Nanobody substitutions against an ABM domain-containing protein

An exposed helical valine, with lysines and other hydrophobic side chains nearby, marked the site examined on an ABM domain-containing protein from Gammaproteobacteria. Every structure and binding outcome described here was computed, and none was measured.

Target sequence: MGKITLSGFIDVPEHELNQVKKALVTHIELTQREVGCLVFEVTQCNTRPTRFDVYEEFVDKAAFEAHQQRVKVSDWGRVTVNVKRSYQIVEKV

Starting nanobody: QLQLVESGGGLVQAGGSMRLSCAASRNVGFPYMGWHRQAPGKQRELVAKILLGEIDYADSVKGRFTISRDNTKNTVYLQMNSLKVEDTAVYYCAAMRQGRFKFYWGQGTQVTVSS

Co-folded model of the target and the binder:
């Protein structure tokens, strides 16, 4: 049972930037309360305001999958339908 | 490096008023500033927030509490009126600085409402 790390970035359509930023605050608040969430960090890129760098750690695969299920039906999931995601997911055994 | 310094907590009788203040140590823009509270044996809950200029309140405090901020001092305030015993909690200031989507928390200040 190994820790799951997710790293990468998202690209947000410029005209959706403000609403995605609002939804992101709630998304972070909910994610940090999830059992097994160890790290959840999002940083807006200094030179490309529509790009956000993402880093996440979950205690195990079950915690990560539970997070993914909640996201799928969440307001975050709905608000971010047009957001382009580029992630690398690694399980550490 | 970002620090949130809270003040204003204490004892108050039910029906009374109290004002909490929280000053941020850096003047760098704050898309989020807000107040949360934690009563004994309960999870921390949102009380009031200012997010990108929009103000929201928990249902339990609407009409009694008012959040405001002074942008020139990077300070957020919570005016608490018509206090009830159930408002007794540790109150935490929370903020997010521009560009970083991470909650920064104050140390908390105790508010105790006696009957």
């Amino acid at each position: 049972m190994g820790k799951i790390t997710l790293s990468g970035f998202i690209d947000v359509p410029e005209h959706e930037l403000n609403q995605v930023k609002k939804a992101l605050v709630t998304h972070i608040e909910l994610t940090q309360r999830e059992v097994g969430c160890l790290v959840f960090e999002v940083t807006q890129c200094n030179t490309r305001p529509t790009r956000f760098d993402v880093y996440e750690e979950f205690v195990d695969k079950a915690a990560f999958e539970a997070h993914q299920q909640r996201v799928k039906v969440s307001d975050w999931g709905r608000v971010t339908v047009n957001v382009k995601r580029s992630y690398q997911i690694v399980e550490k055994v | 490096q970002l620090q949130l310094v809270e003040s204003g907590g204490g004892l108050v009788q039910a029906g009374g008023s109290m004002r909490l203040s929280c000053a941020a140590s850096r003047n760098v823009g704050f898309p989020y500033m807000g107040w949360h509270r934690q009563a004994p044996g309960k999870q921390r809950e949102l009380v009031a927030k200012i997010l990108l200029g929009e103000i929201d309140y928990a249902d339990s405090v609407k009409g009694r509490f008012t959040i405001s901020r002074d942008n020139t001092k990077n300070t957020v305030y919570l005016q608490m009126n018509s206090l009830k015993v159930e408002d007794t909690a540790v109150y935490y200031c929370a903020a997010m600085r521009q560009g970083r989507f991470k909650f920064y928390w104050g140390q908390g200040t105790q508010v105790t409402v006696s009957s």

Numbering ran sequentially along each chain, without an antibody scheme. In the starting model, the nanobody's CDR1 touched target V25, CDR2 met K22 and V25, and CDR3 reached across that helix to the strand carrying V42 and Q44. This nanobody was the first working design, the reference from which each mutant was made and against which it was judged.

The first mutant was E54S/R100L/F101Y. In CDR2, E54 had formed a salt bridge with target K22. In CDR3, R100 had grazed target V42 and T43, while F101 had nestled among K21, L24, V25, I28, V42 and F52. The combination was predicted to diminish binding. L100 rested on target T43, but the K22 bridge disappeared and Y101 retained only L24, I28 and V42. A new salt bridge from binder K102 to target E41 apparently did not compensate.

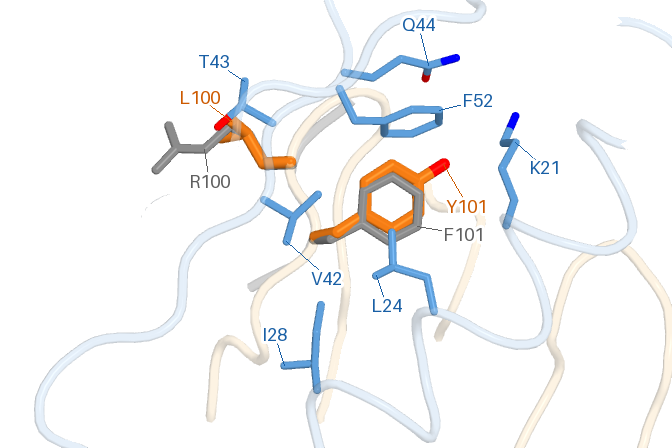
F101Y and R100L near target L24, I28, V42 and T43, with old side chains gray, new ones orange and target residues blue. In every panel, a dashed line is a polar contact in that particular model; the text counts only contacts that most of the models share.

Y32S/G99L/F101I replaced the tyrosine on target V25, a glycine whose backbone hydrogen-bonded to target Q44, and the ring between helix and strand. It was predicted to destabilize the complex severely. No reliable binding arrangement emerged, perhaps because two aromatic surfaces and a flexible glycine were removed together.

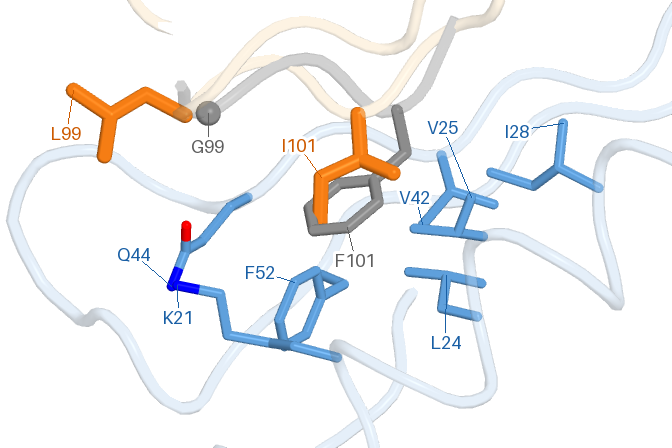
F101I and G99L beside target L24, I28, V42 and Q44.

Y32I/G99E/F101M altered the same positions, facing target V25, Q44 and the hollow around L24. This set was computed to be strongly unfavorable. Its placement was also uncertain. Aliphatic side chains may have been poor stand-ins for rings, although the new charge could equally have been responsible.

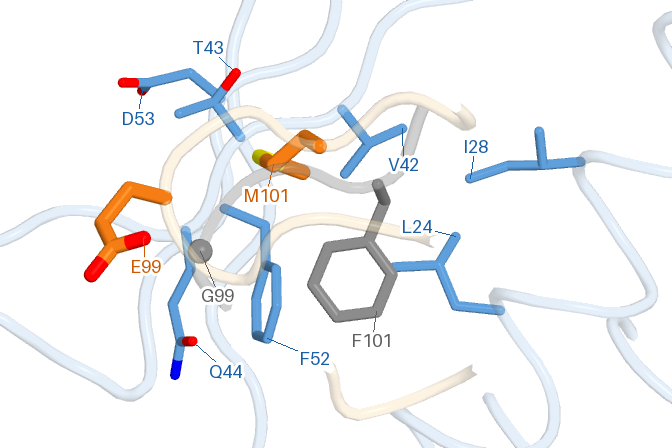
F101M and G99E, overlaid on the earlier design's pose, near target L24, V42, Q44 and F52.

Q98F/G99A/R100N changed a stretch of CDR3 where Q98 had lacked a lasting partner, G99 had bonded to target Q44 and R100 had brushed the strand. It was predicted to boost binding and became the working design. F98 lay against target K21 and V25, and binder K49 gained a hydrogen bond to target T26. The Q44 bond was lost, as were F101's contacts with target V25 and V42. Covering the valine and the lysine's hydrocarbon stem with a ring plausibly outweighed those losses, though the substitutions were not separated.

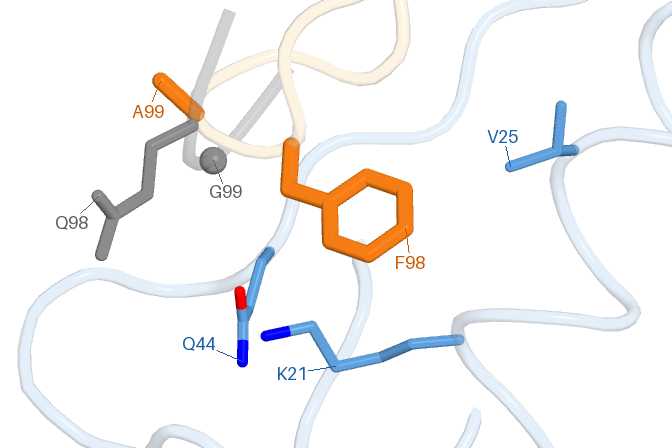
Q98F and G99A with target K21, V25 and Q44.

N100L replaced an asparagine that had only skimmed target V42. The substitution was expected to help and was carried forward. Leucine made just glancing contact with target V42 and T43, but neighboring A99 recovered the backbone hydrogen bond to Q44. The benefit may therefore have come from how the loop settled against the strand.

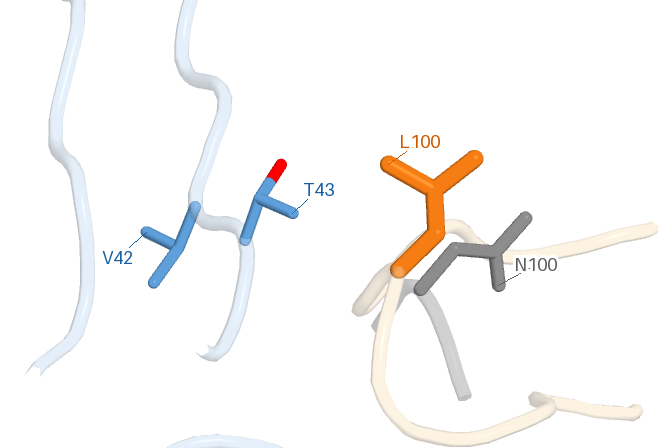
N100L next to target V42 and T43.

In L52I/A99K/F103P, the outgoing leucine had touched target K22, the alanine Q44, and the CDR3 phenylalanine V25, I28 and E29. The mutant was predicted to be highly damaging. It could not be placed with confidence, leaving the cause open. Proline may have distorted the backbone while also removing a broad contact with the helix.

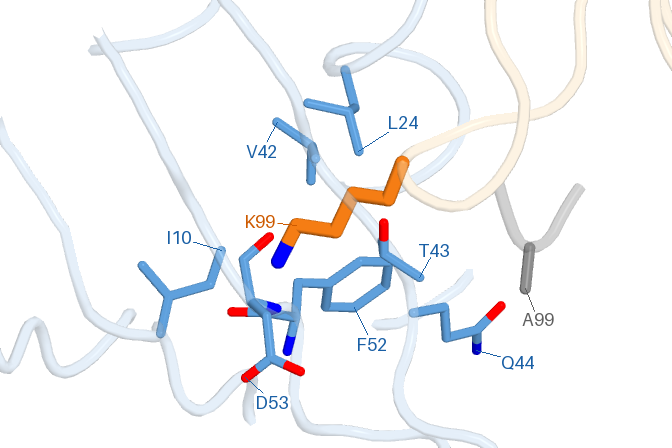
A99K, superimposed on the earlier design's pose, near target V42, T43, Q44 and F52.

Y32G removed the CDR1 side chain that had leaned on target V25. It was expected to hurt binding badly. No dependable complex was modelled, but this single change showed that the prediction relied on the tyrosine. Its ring probably shielded the valine and may also have supported the surrounding loops.

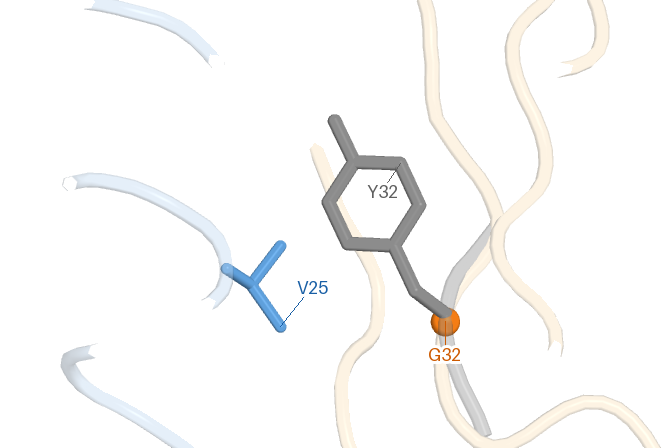
Y32G, laid onto the earlier design's pose, opposite target V25.

P31E/R97G changed a CDR1 residue and a CDR3 residue, neither in steady contact with the target. The pair was predicted to stabilize the complex and joined the working design. The new residues found no steady partners either. Elsewhere, binder M96 gained contact with target I28 and framework W105 with target E29, while the hydrogen bonds to T26 and Q44 lapsed. An indirect adjustment of the loops was plausible, but the contacts did not explain the gain.

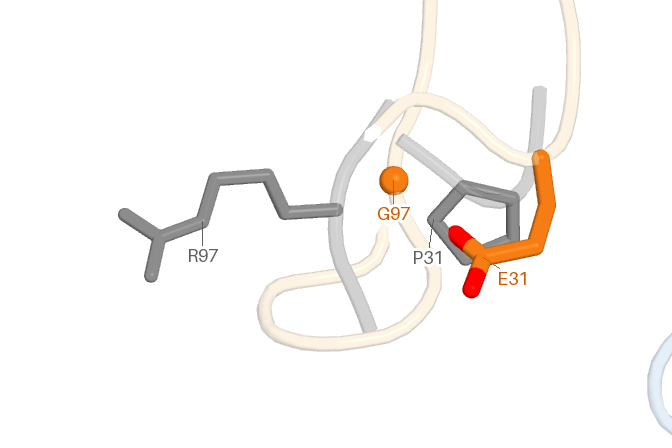
P31E and R97G, with no target residue close enough to be drawn.

F98S/F101Y altered both the ring on target K21 and V25 and the ring among K21, L24, I28 and F52. Binding was predicted to diminish sharply. S98 merely grazed target Q44, Y101 exchanged K21 for V42, and binder H36 and W105 left target E29. Backbone bonds to the strand returned and binder E31 paired with target K21, suggesting that these polar gains could not replace the lost packing.

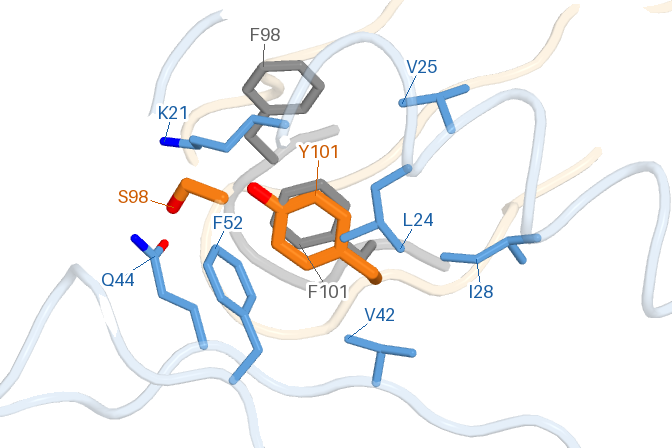
F101Y and F98S among target K21, L24, V25, I28 and V42.

L51F/F98P replaced a CDR2 leucine on target K22 and the phenylalanine over K21 and V25. The result was computed to be very unfavorable. F51 spread across target K21, K22 and V25, but P98 hardly reached the surface, binder M96 and F103 lost target I28, and H36 lost E29. The nanobody seemed to have shifted toward one end of the helix at the expense of the other.

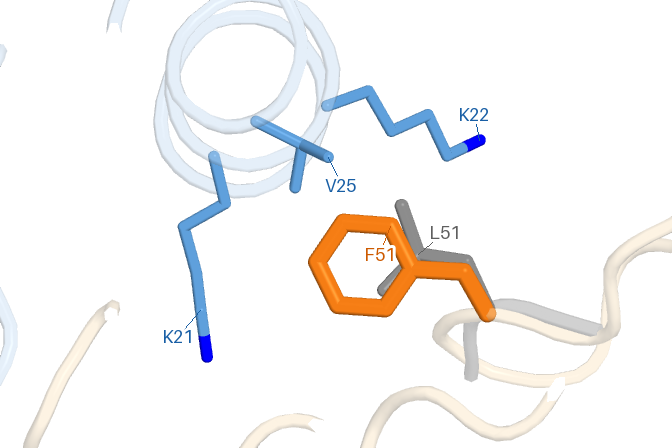
L51F near target K21, K22 and V25, with the old binder laid onto the new pose.

F98I/F101I put isoleucines in place of the rings covering target V25 and the hollow beside L24. It was predicted to destabilize the complex greatly. The model offered no trustworthy orientation. Since both positions stayed nonpolar, shape and reach probably mattered at one or both.

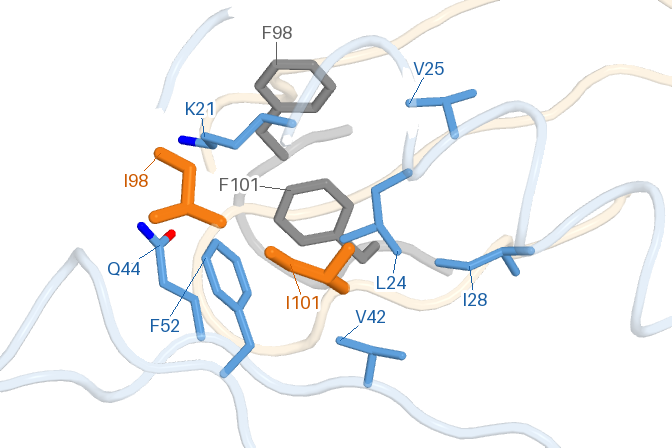
F101I and F98I facing target K21, L24, V25, I28 and F52.

E54S/F101Y changed the salt-bridge partner of target K22 and the ring beside L24, I28 and F52. This pairing was expected to hurt considerably. S54 only brushed the lysine, whereas Y101 kept the phenylalanine's partners and added target V42. The lost charge pair, a hydroxyl in nonpolar surroundings, or both could have accounted for the decline.

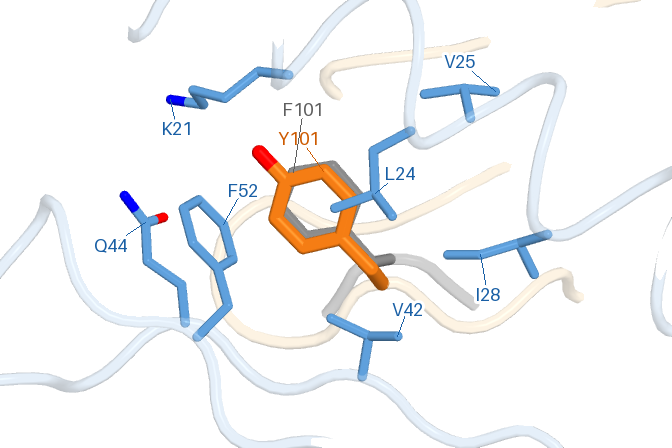
F101Y surrounded by target K21, L24, I28, V42 and F52.

F98Y/F103R replaced the phenylalanines flanking target V25, one reaching K21 and the other I28 and E29. It was predicted to be severely damaging. No convincing complex formed in the model. Although arginine might in principle have paired with target E29, added polarity probably suited this hydrophobic stretch poorly.

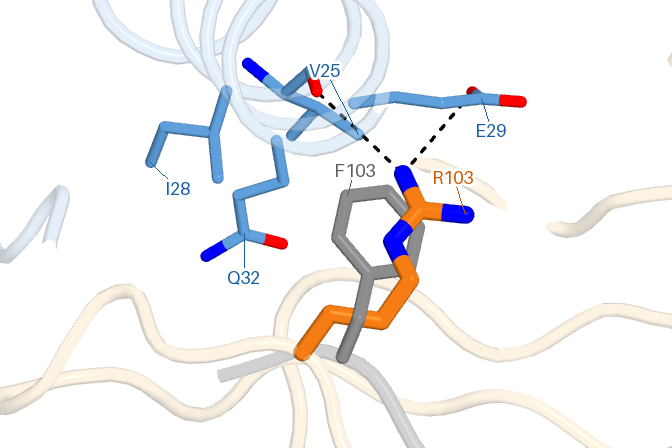
F103R alongside target V25, I28, E29 and Q32.

E54S/F98S placed serines where glutamate had paired with target K22 and phenylalanine had covered K21 and V25. It was computed to be markedly unfavorable. S54 hydrogen-bonded to K22, but S98 made only fleeting contacts, and packing on target I28 and E29 thinned. Restored strand bonds and a salt bridge from binder E31 to target K21 again appeared insufficient to offset the losses.

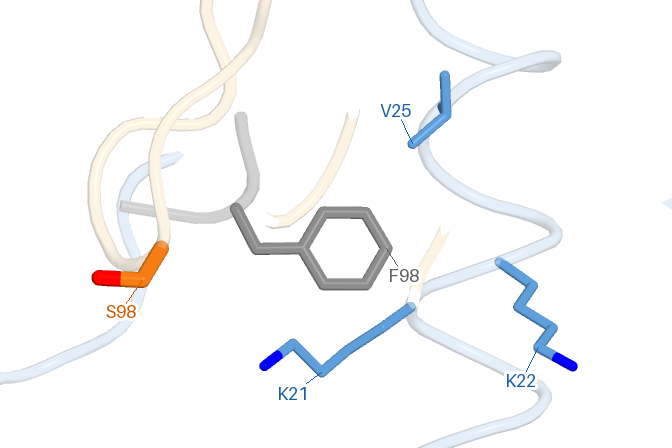
F98S beside target K21, K22 and V25.

L52I/L100D/F103I changed residues that had, respectively, touched target K22, skimmed V42, and lain across V25, I28 and E29. It was predicted to diminish binding steeply. Its position on the target remained unresolved, so the effects of the branched side chains and the added charge could not be told apart.

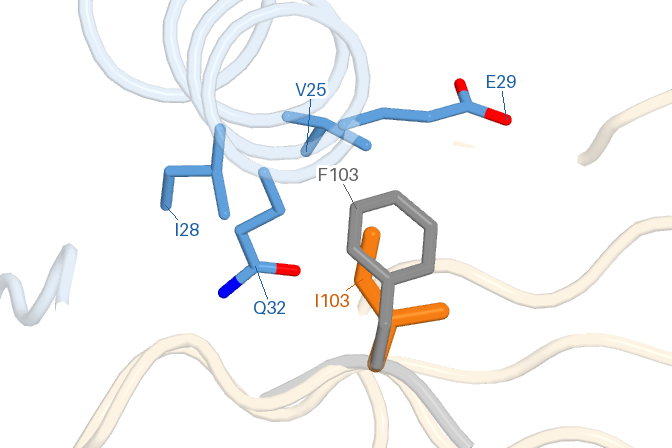
F103I near target V25, I28, E29 and Q32.

F103I was then made alone, replacing the ring on target V25, I28 and E29. It was expected to hurt substantially. I103 touched target E29 and Q32 but neither V25 nor I28, and binder W105 lost E29. Isoleucine apparently could not span the hydrophobic patch, which may also have explained much of the preceding result.

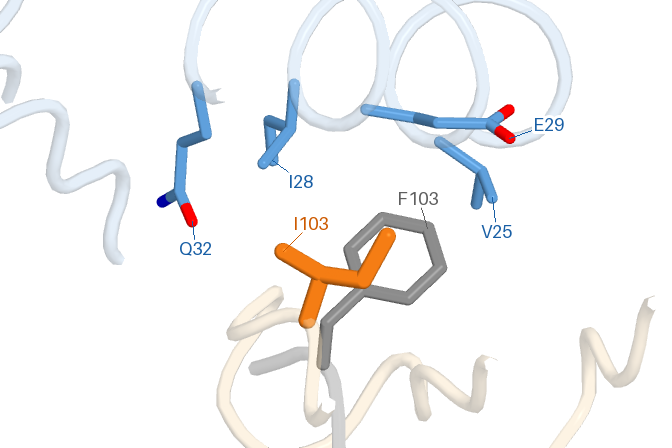
The single substitution F103I with target V25, I28, E29 and Q32.

F98W enlarged the ring that had rested on target K21 and V25. It was predicted to destabilize the complex strongly. W98 contacted target K21 and K22, leaving V25, and binder W105 again lost target E29. The bulkier indole probably could not sit where the phenyl ring had.

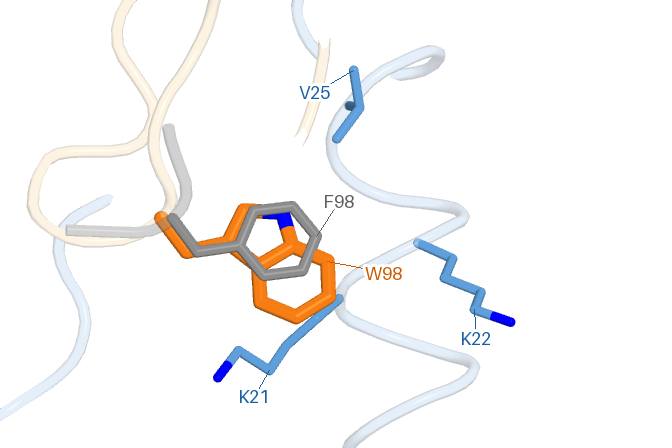
F98W next to target K21, K22 and V25.

The best design overall carried P31E/R97G/Q98F/G99A/R100L. It was predicted to bind far better than the starting nanobody, and its interface was modelled with confidence.

Final nanobody: QLQLVESGGGLVQAGGSMRLSCAASRNVGFEYMGWHRQAPGKQRELVAKILLGEIDYADSVKGRFTISRDNTKNTVYLQMNSLKVEDTAVYYCAAMGFALFKFYWGQGTQVTVSS

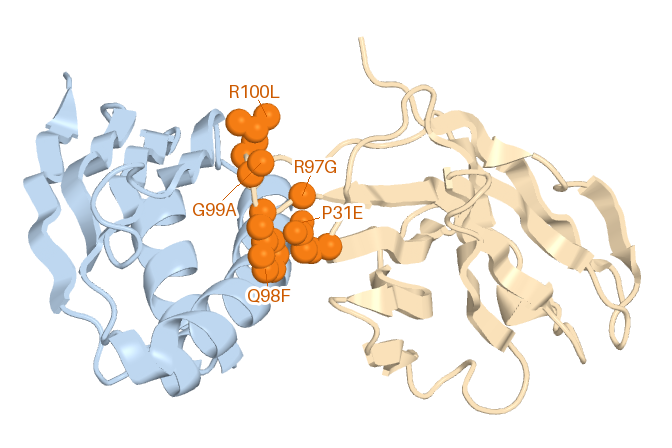
The whole final complex, with the target pale blue, the binder pale orange and side chains that differ from the start as orange spheres.

The predictions favored a binder that covered the target helix around V25 and I28 with well-fitted aromatic side chains. Single substitutions supported tyrosine at binder position 32 and phenylalanine at 98 and 103. Phenylalanine also appeared preferable at 101, against target L24, I28 and F52, although it was never changed alone. Around this core, the best design kept M96 on the hydrophobic patch, L51, L52 and acidic E54 around target K22, and framework H36 and W105 on target E29, with binder R44 hydrogen-bonded to target R33.

Binder positions 31, 97, 99 and 100 offered room for change, with leucine favored over asparagine at 100. The predictions argued against shrinking the core rings, enlarging F98 to tryptophan, and combinations that made the phenylalanine positions more polar or removed the charge of E54. They also favored keeping the helix covered over gaining backbone hydrogen bonds to the neighboring strand.